User: The site on this DUF6946 family protein, from an unclassified Bradyrhizobium, is mostly helical and mixes greasy side chains with charged ones. How can a nanobody bury the first kind while satisfying the second?

Target: MEGKVNESFGPTIREWYVDPSPGKQQRLAFLCDLVGVQCPPPGDAHYQLFHRTASAVIEAERFKTDDAAMVVHSFSPENKWLDAYAAFLNLFGLAARPGQLVSTELPDGRPLHFGWAEGDPQFLSA

Starting nanobody: QVQLQESGGGLVQPGGSLRLSCAASGRTFGDLGMSWFRQAPGKEREFVATALKYSGKTFYADSVQGRFTVSRDNAKNTVYLQMNSLKPEDTAVYYCAILLFGWSGDFFSYWGQGTQVTVSS

In silico complex, binder last:
């Protein structure tokens, strides 16, 4: 077994959105439009969390499910990136509740759920 | 596996108007928005206008601001470009493009074949 114990959510918006080209500006506007958050988002938000959320929304569109869900699976004993996840949820007016889904409504009215699921640490020693 | 079909191009006198259409077909899930680009002879392809899928927010190149209007019918997966007060400088092949978001976080662009707009006396 191989898992990524300390995987980050990639760069923050501040780190990624430096002197952005017109194309990068449009990509960020597209992502924010899809998930229903302000553009530009706060600089401390992590870019990969937008991608994971966008993927959840598009999956719901593709399979025509009633709901969309983005769940982070953490295998870190310290929940190392929980603060970054929580800051991201604040963009939606949500407070992170590890082990519980928290929910908001997408611009098209579809429910969007966020979750932080902790993995079993014993899989990390394999 | 997305196909784009432009229509509405043609020859028009300066000051005239044209309306372009572009219909997307095939797999359009992950659609973030549709755009118009143009390429004049001897020049690089340049951005013209974009319509976002969800909010309907629009963006324009400075050279067309106030003269062109982009709009979108999401039910038909169709984007329109209303071009008013046309100038000889607007002569170009106009391309429709769609931006898709992929599962791995990549962005994909698909392009139509283009439609010729000629503004001449």
């Amino acid at each position: 077994m191989e898992g990524k114990v300390n995987e980050s959510f990639g760069p923050t918006i501040r780190e990624w959105y430096v002197d952005p080209s017109p194309g990068k500006q449009q990509r960020l506007a597209f992502l924010c439009d899809l998930v229903g958050v302000q553009c530009p988002p706060p600089g401390d938000a992590h870019y990969q969390l937008f991608h994971r959320t966008a993927s959840a929304v598009i999956e719901a569109e593709r399979f025509k499910t009633d709901d969309a869900a983005m769940v982070v699976h953490s295998f870190s004993p310290e929940n190392k990136w929980l603060d970054a996840y929580a800051a991201f949820l604040n963009l939606f007016g949500l407070a992170a509740r590890p082990g519980q889904l928290v929910s908001t409504e997408l611009p098209d009215g579809r429910p969007l759920h966020f979750g932080w699921a902790e993995g079993d640490p014993q899989f990390l020693s394999a | 596996q997305v196909q784009l079909q432009e229509s509405g191009g043609g020859l028009v006198q300066p000051g005239g108007s044209l309306r372009l259409s572009c219909a997307a077909s095939g797999r359009t899930f992950g659609d973030l928005g549709m755009s118009w680009f143009r390429q004049a002879p001897g020049k690089e392809r340049e951005f013209v206008a974009t319509a976002l899928k969800y909010s309907g927010k629009t963006f324009y190149a400075d050279s067309v601001q106030g003269r062109f209007t982009v709009s979108r019918d999401n039910a038909k997966n169709t984007v329109y470009l209303q071009m008013n007060s046309l100038k000889p400088e607007d002569t170009a092949v106009y391309y429709c493009a769609i931006l898709l978001f992929g599962w791995s976080g990549d962005f994909f662009s698909y392009w139509g074949q283009g439609t010729q707009v000629t503004v001449s006396s």

Reply: We can compare each mutant with the baseline, the best design so far. All structures and binding effects here are computed from modelled interfaces, not measured. Numbering runs sequentially along each chain, without an antibody scheme.

User: Is there any binding penalty from K53Y in CDR2 with F107R in CDR3?

Reply: Yes, a penalty is predicted. CDR2 trades a positive charge for a ring, and CDR3 does the reverse. Neither the start nor the mutant docks reliably, so contacts can't explain it.

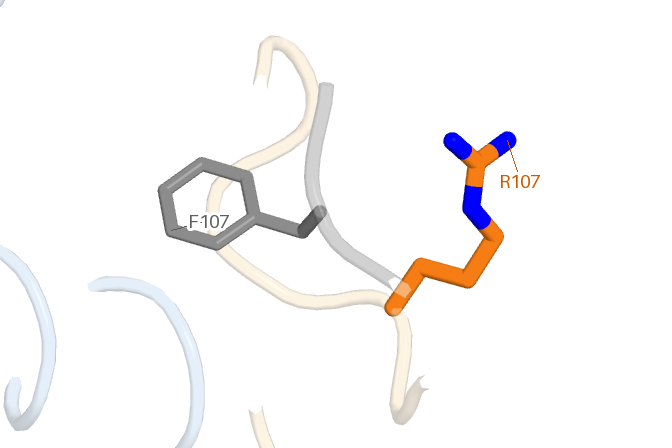
F107R, with the old side chain gray and the new one orange; target residues, otherwise blue, are too distant to appear. In every panel, a dashed line is a polar contact in that particular model; the text follows the consensus of the predictions, so the two can differ.

User: Are K53R and F107I likely to strengthen binding?

Reply: No, they're predicted to be about neutral, so the baseline stays. Keeping 53 positive and 107 hydrophobic may be gentler than the previous swaps, though the pose remains uncertain.

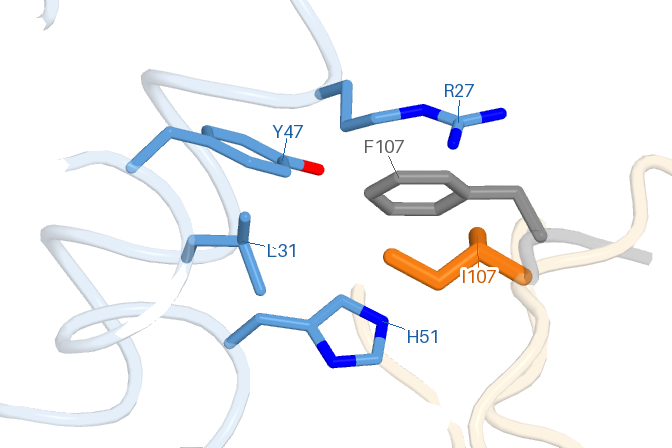
F107I with target R27, L31, Y47 and H51.

User: Should I expect L52S and F59Y, both in CDR2, to boost binding?

Reply: No, expect a decline. Both add hydroxyls, which are costly to bury unpaired, but without a dependable pose that explanation is a guess.

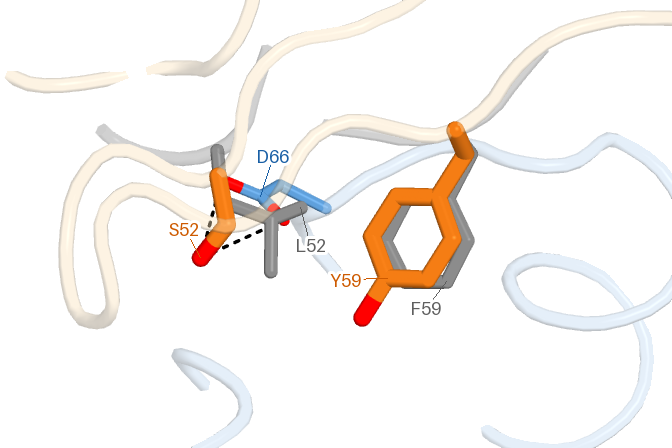
L52S and F59Y with target D66.

User: Is the interaction likely to be reinforced by G30A in CDR1 and S55N in CDR2?

Reply: No, it's predicted to be undermined. Alanine restricts a flexible backbone and asparagine enlarges a small polar residue. What either touches is unresolved.

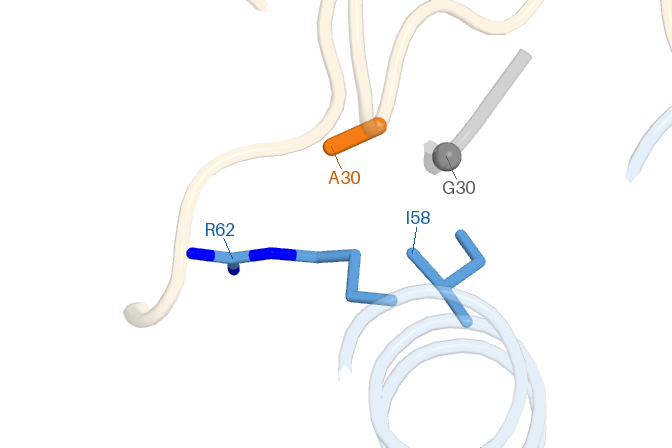
G30A with target I58 and R62.

User: Consider L52Y in CDR2 with G105Q in CDR3. Do they raise, lower or preserve binding?

Reply: They lower it, by prediction. Both add bulk and polar groups, but the docking is too uncertain to identify a clash.

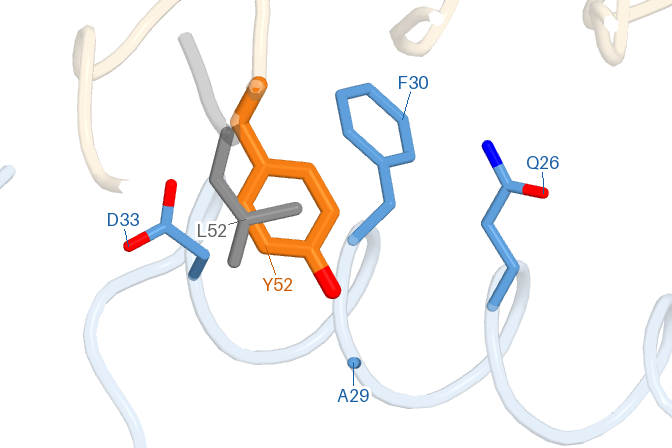
L52Y with target Q26, A29, F30 and D33.

User: Assume F29Y in CDR1 and S55V in CDR2 are introduced. Is binding predicted to drop?

Reply: Yes, it's predicted to drop. Position 29 gains a hydroxyl while 55 loses one, and there's no trustworthy structure to suggest which matters.

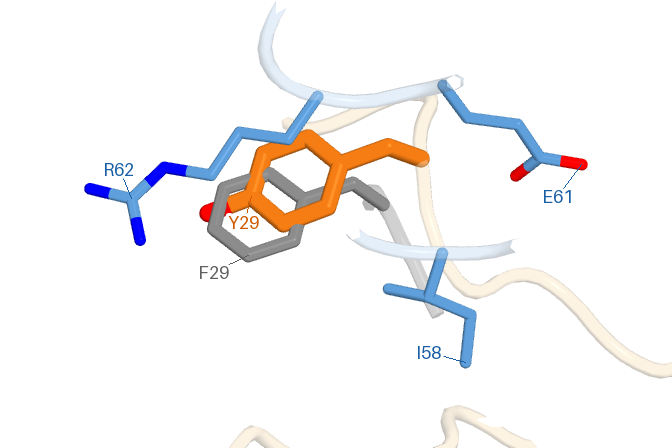
F29Y with target I58, E61 and R62.

User: Any penalty from Y54E in CDR2 plus F101S in CDR3?

Reply: Yes, a computed penalty. Losing two aromatic rings may remove useful packing surface, although the binder's placement is still unsettled.

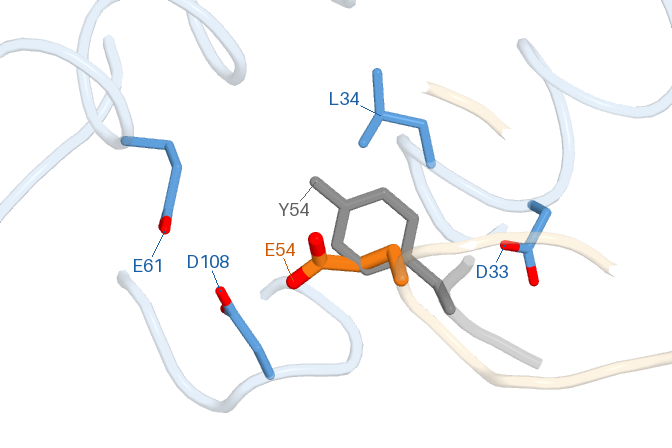
Y54E with target D33, L34, E61 and D108.

User: Is L32F in CDR1, paired with F59Y, likely to strengthen binding?

Reply: No, it's predicted to weaken it, again without reliable contacts. Both side chains grow. F59Y appears in two losing pairs, but neither isolates it.

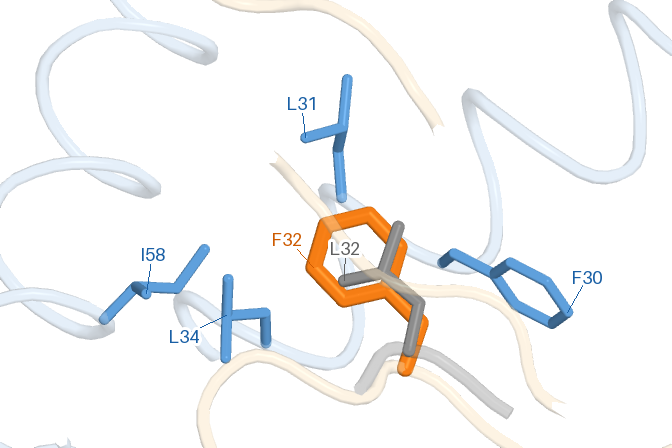
L32F with target F30, L31, L34 and I58.

User: Should I expect a boost from F59M in CDR2 and G102L in CDR3?

Reply: No, expect little change. A flexible hydrophobe at 59 and added bulk at 102 seem tolerated together, but don't settle the docking. The start remains the baseline.

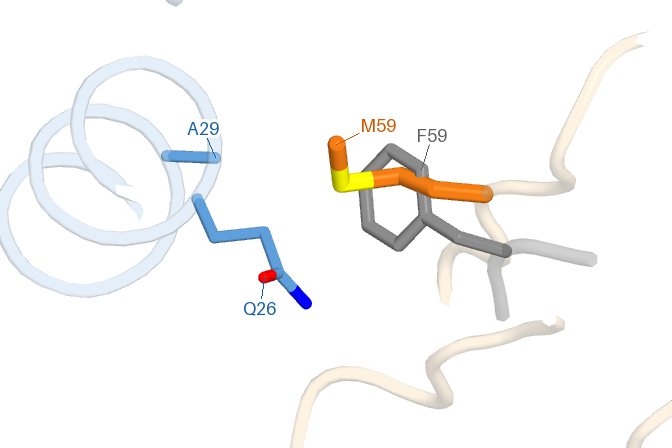
F59M with target Q26 and A29.

User: Are L32S in CDR1 and W103I in CDR3 likely to reinforce the interaction?

Reply: Yes, it's predicted to be reinforced, and this becomes the baseline. A credible pose now emerges: binder S32 rests against target F30, while binder I103 lies against target R62 and forms a backbone hydrogen bond with target S55. Smaller side chains may let the loops seat against the helices, though neither swap can take the credit alone.

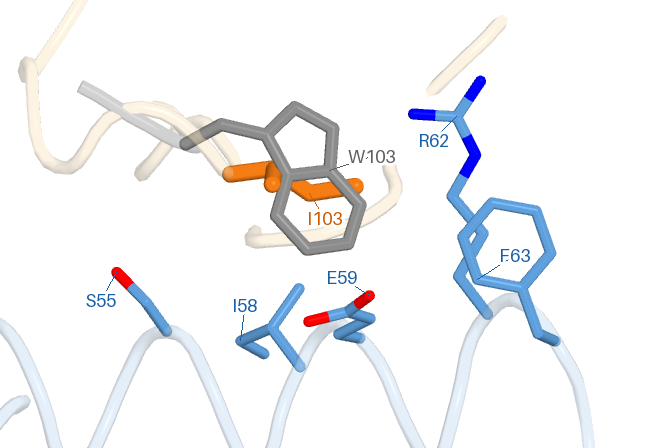
W103I with target S55, I58, E59, R62 and F63.

User: Consider G30Y in CDR1 with L52V in CDR2. Does binding rise, fall or hold?

Reply: Predicted binding falls sharply. In the baseline, binder G30 grazes target F30 and I58, and binder L52 sits against target A29. The mutant no longer docks convincingly. Tyrosine may not fit where glycine does, or the shorter valine may lose leucine's reach.

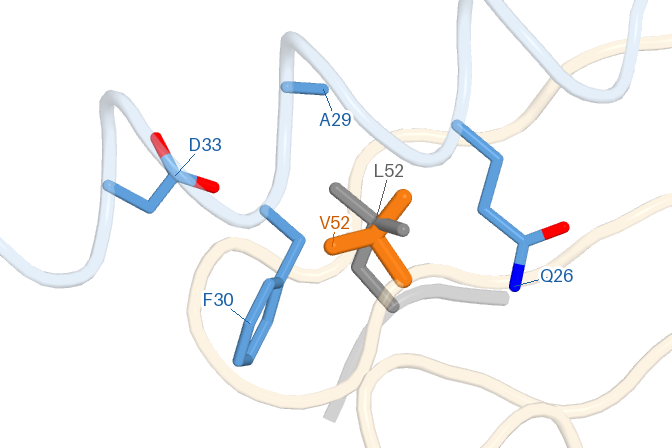
L52V with target Q26, A29, F30 and D33.

User: Assume the binder takes R27D in CDR1 and L99T in CDR3. Is binding predicted to drop?

Reply: No, it's predicted to rise, and both swaps carry forward. Binder R27 sits near target R62, positive against positive. Aspartate only brushes that arginine, so relief of repulsion is a plausible benefit. Binder L99 leans on target Q26, whereas threonine has no lasting contact.

Elsewhere, binder F29 gains packing against target I58 and E61. Binder Y54 loses its packing on target F30, and binder I103 its hydrogen bond to target S55, so the net gain comes with some rearrangement.

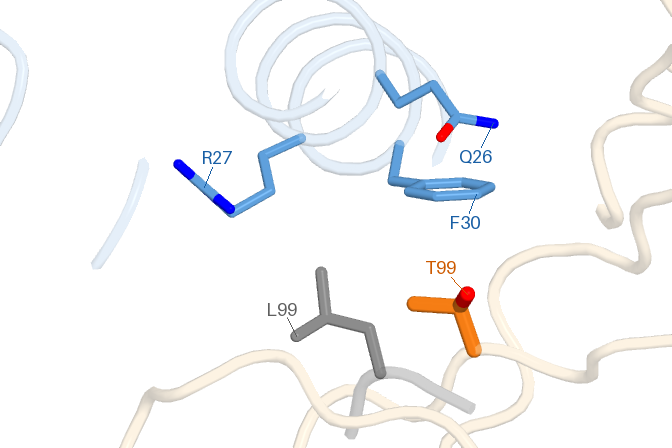
L99T with target Q26, R27 and F30.

User: Any binding penalty from Y54R in CDR2 and I103V in CDR3?

Reply: None is predicted, and no bonus either, so the baseline stands. Binder Y54 only skims target E61, while arginine forms a salt bridge with it and lies against target F30 and L34. Valine at 103 keeps the contact with target R62 and adds I58. The extra contacts bring no evident gain, perhaps because desolvating and ordering an arginine offsets them.

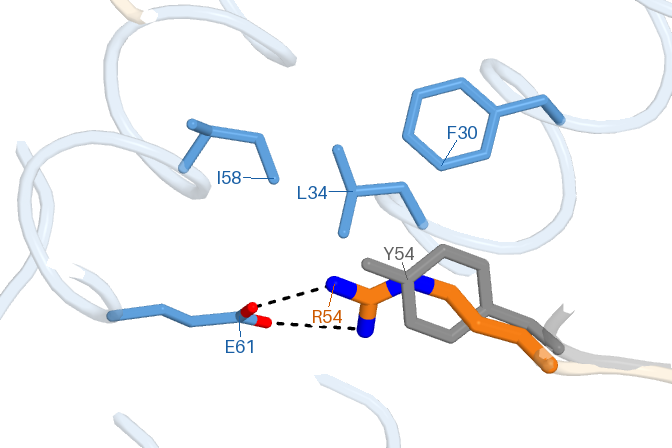
Y54R with target F30, L34, I58 and E61.

User: Are G105T and D106E, both in CDR3, likely to strengthen binding?

Reply: Yes, by a large predicted margin, making this the new baseline. Binder D106 has no stable partner, but glutamate, one methylene longer, forms a salt bridge with target R62. Binder G105 has a backbone hydrogen bond to target H51, while threonine makes no persistent contact.

The pose also shifts. Binder T28 and G30 gain backbone hydrogen bonds to target K64 and E61 respectively, though binder D31 now approaches the similarly negative E61. Binder S32 loses its packing on target F30, and binder S35 and T50 their hydrogen bonds to target Q26. The benefit could come from the salt bridge, the new seating or both.

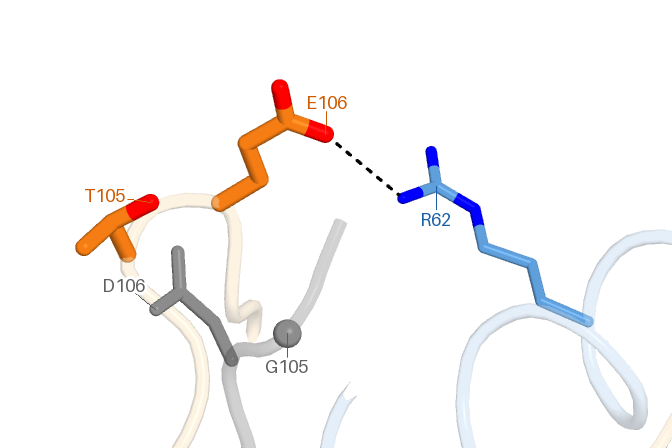
G105T and D106E with target R62.

User: Should I expect F29L and G30S in CDR1 to boost binding?

Reply: No, expect a decline. Binder F29 spans target I58, E61 and R62, while leucine retains only R62. Serine at 30 still hydrogen-bonds to E61, as glycine's backbone does. Binder K53 gains a backbone hydrogen bond to target D33, and binder D31 no longer crowds E61, but these apparently don't make up for losing the ring or glycine's flexibility.

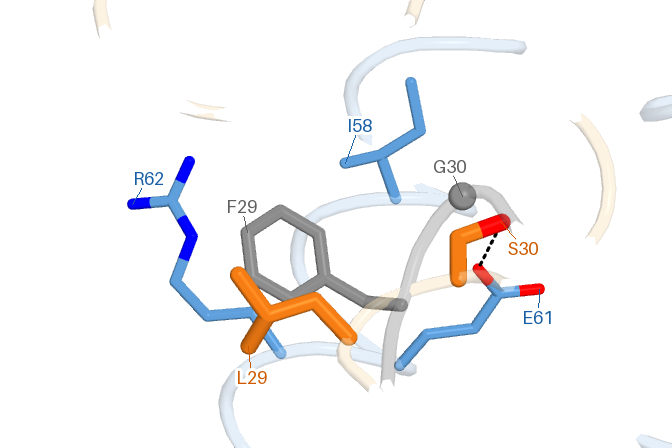
F29L and G30S with target I58, E61 and R62.

User: Is the interaction likely to be reinforced by F29L with G33D, also in CDR1?

Reply: No, it's predicted to be severely undermined, with no dependable pose left. Besides removing the same ring, this puts a charge where binder G33 lightly touches the hydrophobic target F30. That may explain the steeper fall, although G33D is never tested alone.

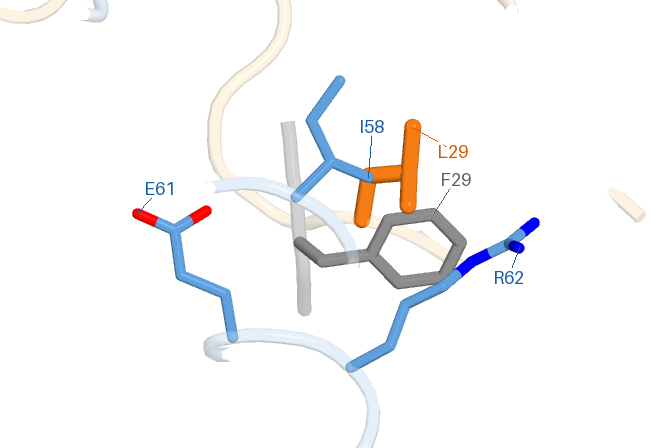
F29L with target I58, E61 and R62.

User: Which design comes out best overall?

Reply: The one carrying R27D, L32S, L99T, W103I, G105T and D106E. It's predicted to bind far better than the start, with a confidently modelled interface.

Final nanobody: QVQLQESGGGLVQPGGSLRLSCAASGDTFGDSGMSWFRQAPGKEREFVATALKYSGKTFYADSVQGRFTVSRDNAKNTVYLQMNSLKPEDTAVYYCAITLFGISTEFFSYWGQGTQVTVSS

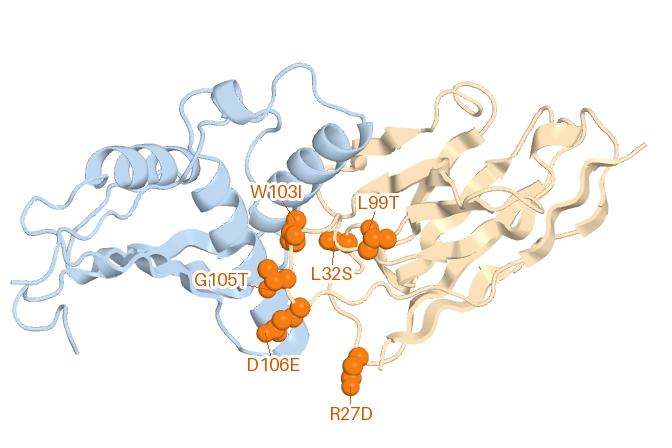
The whole final complex, with the target pale blue, the binder pale orange and side chains that differ from the start as orange spheres.

User: So what does this target want from a binder?

Reply: The predictions favor hydrophobic cover around target F30, supplied by binder L52, L100, F101 and I103, with binder F47 and F59 against target Q26. They also favor phenylalanine at binder 29, lying across target I58, E61 and R62.

Polar contacts complete the modelled interface. Binder E106 pairs with target R62, and binder Y54 and S55 hydrogen-bond to target D33. Backbone hydrogen bonds link binder T28, G30, F101 and I103 to target K64, E61, R27 and H51 respectively.

On the binder, the predictions lean toward acidic residues at 27 and 106, a small residue at 32, an aliphatic one at 103, and glycines at 30 and 33. They argue against a positive charge near target R62, bulk or charge at those glycines, and replacing F29 or L52. Because every swap comes paired with another, each single-position preference remains an inference.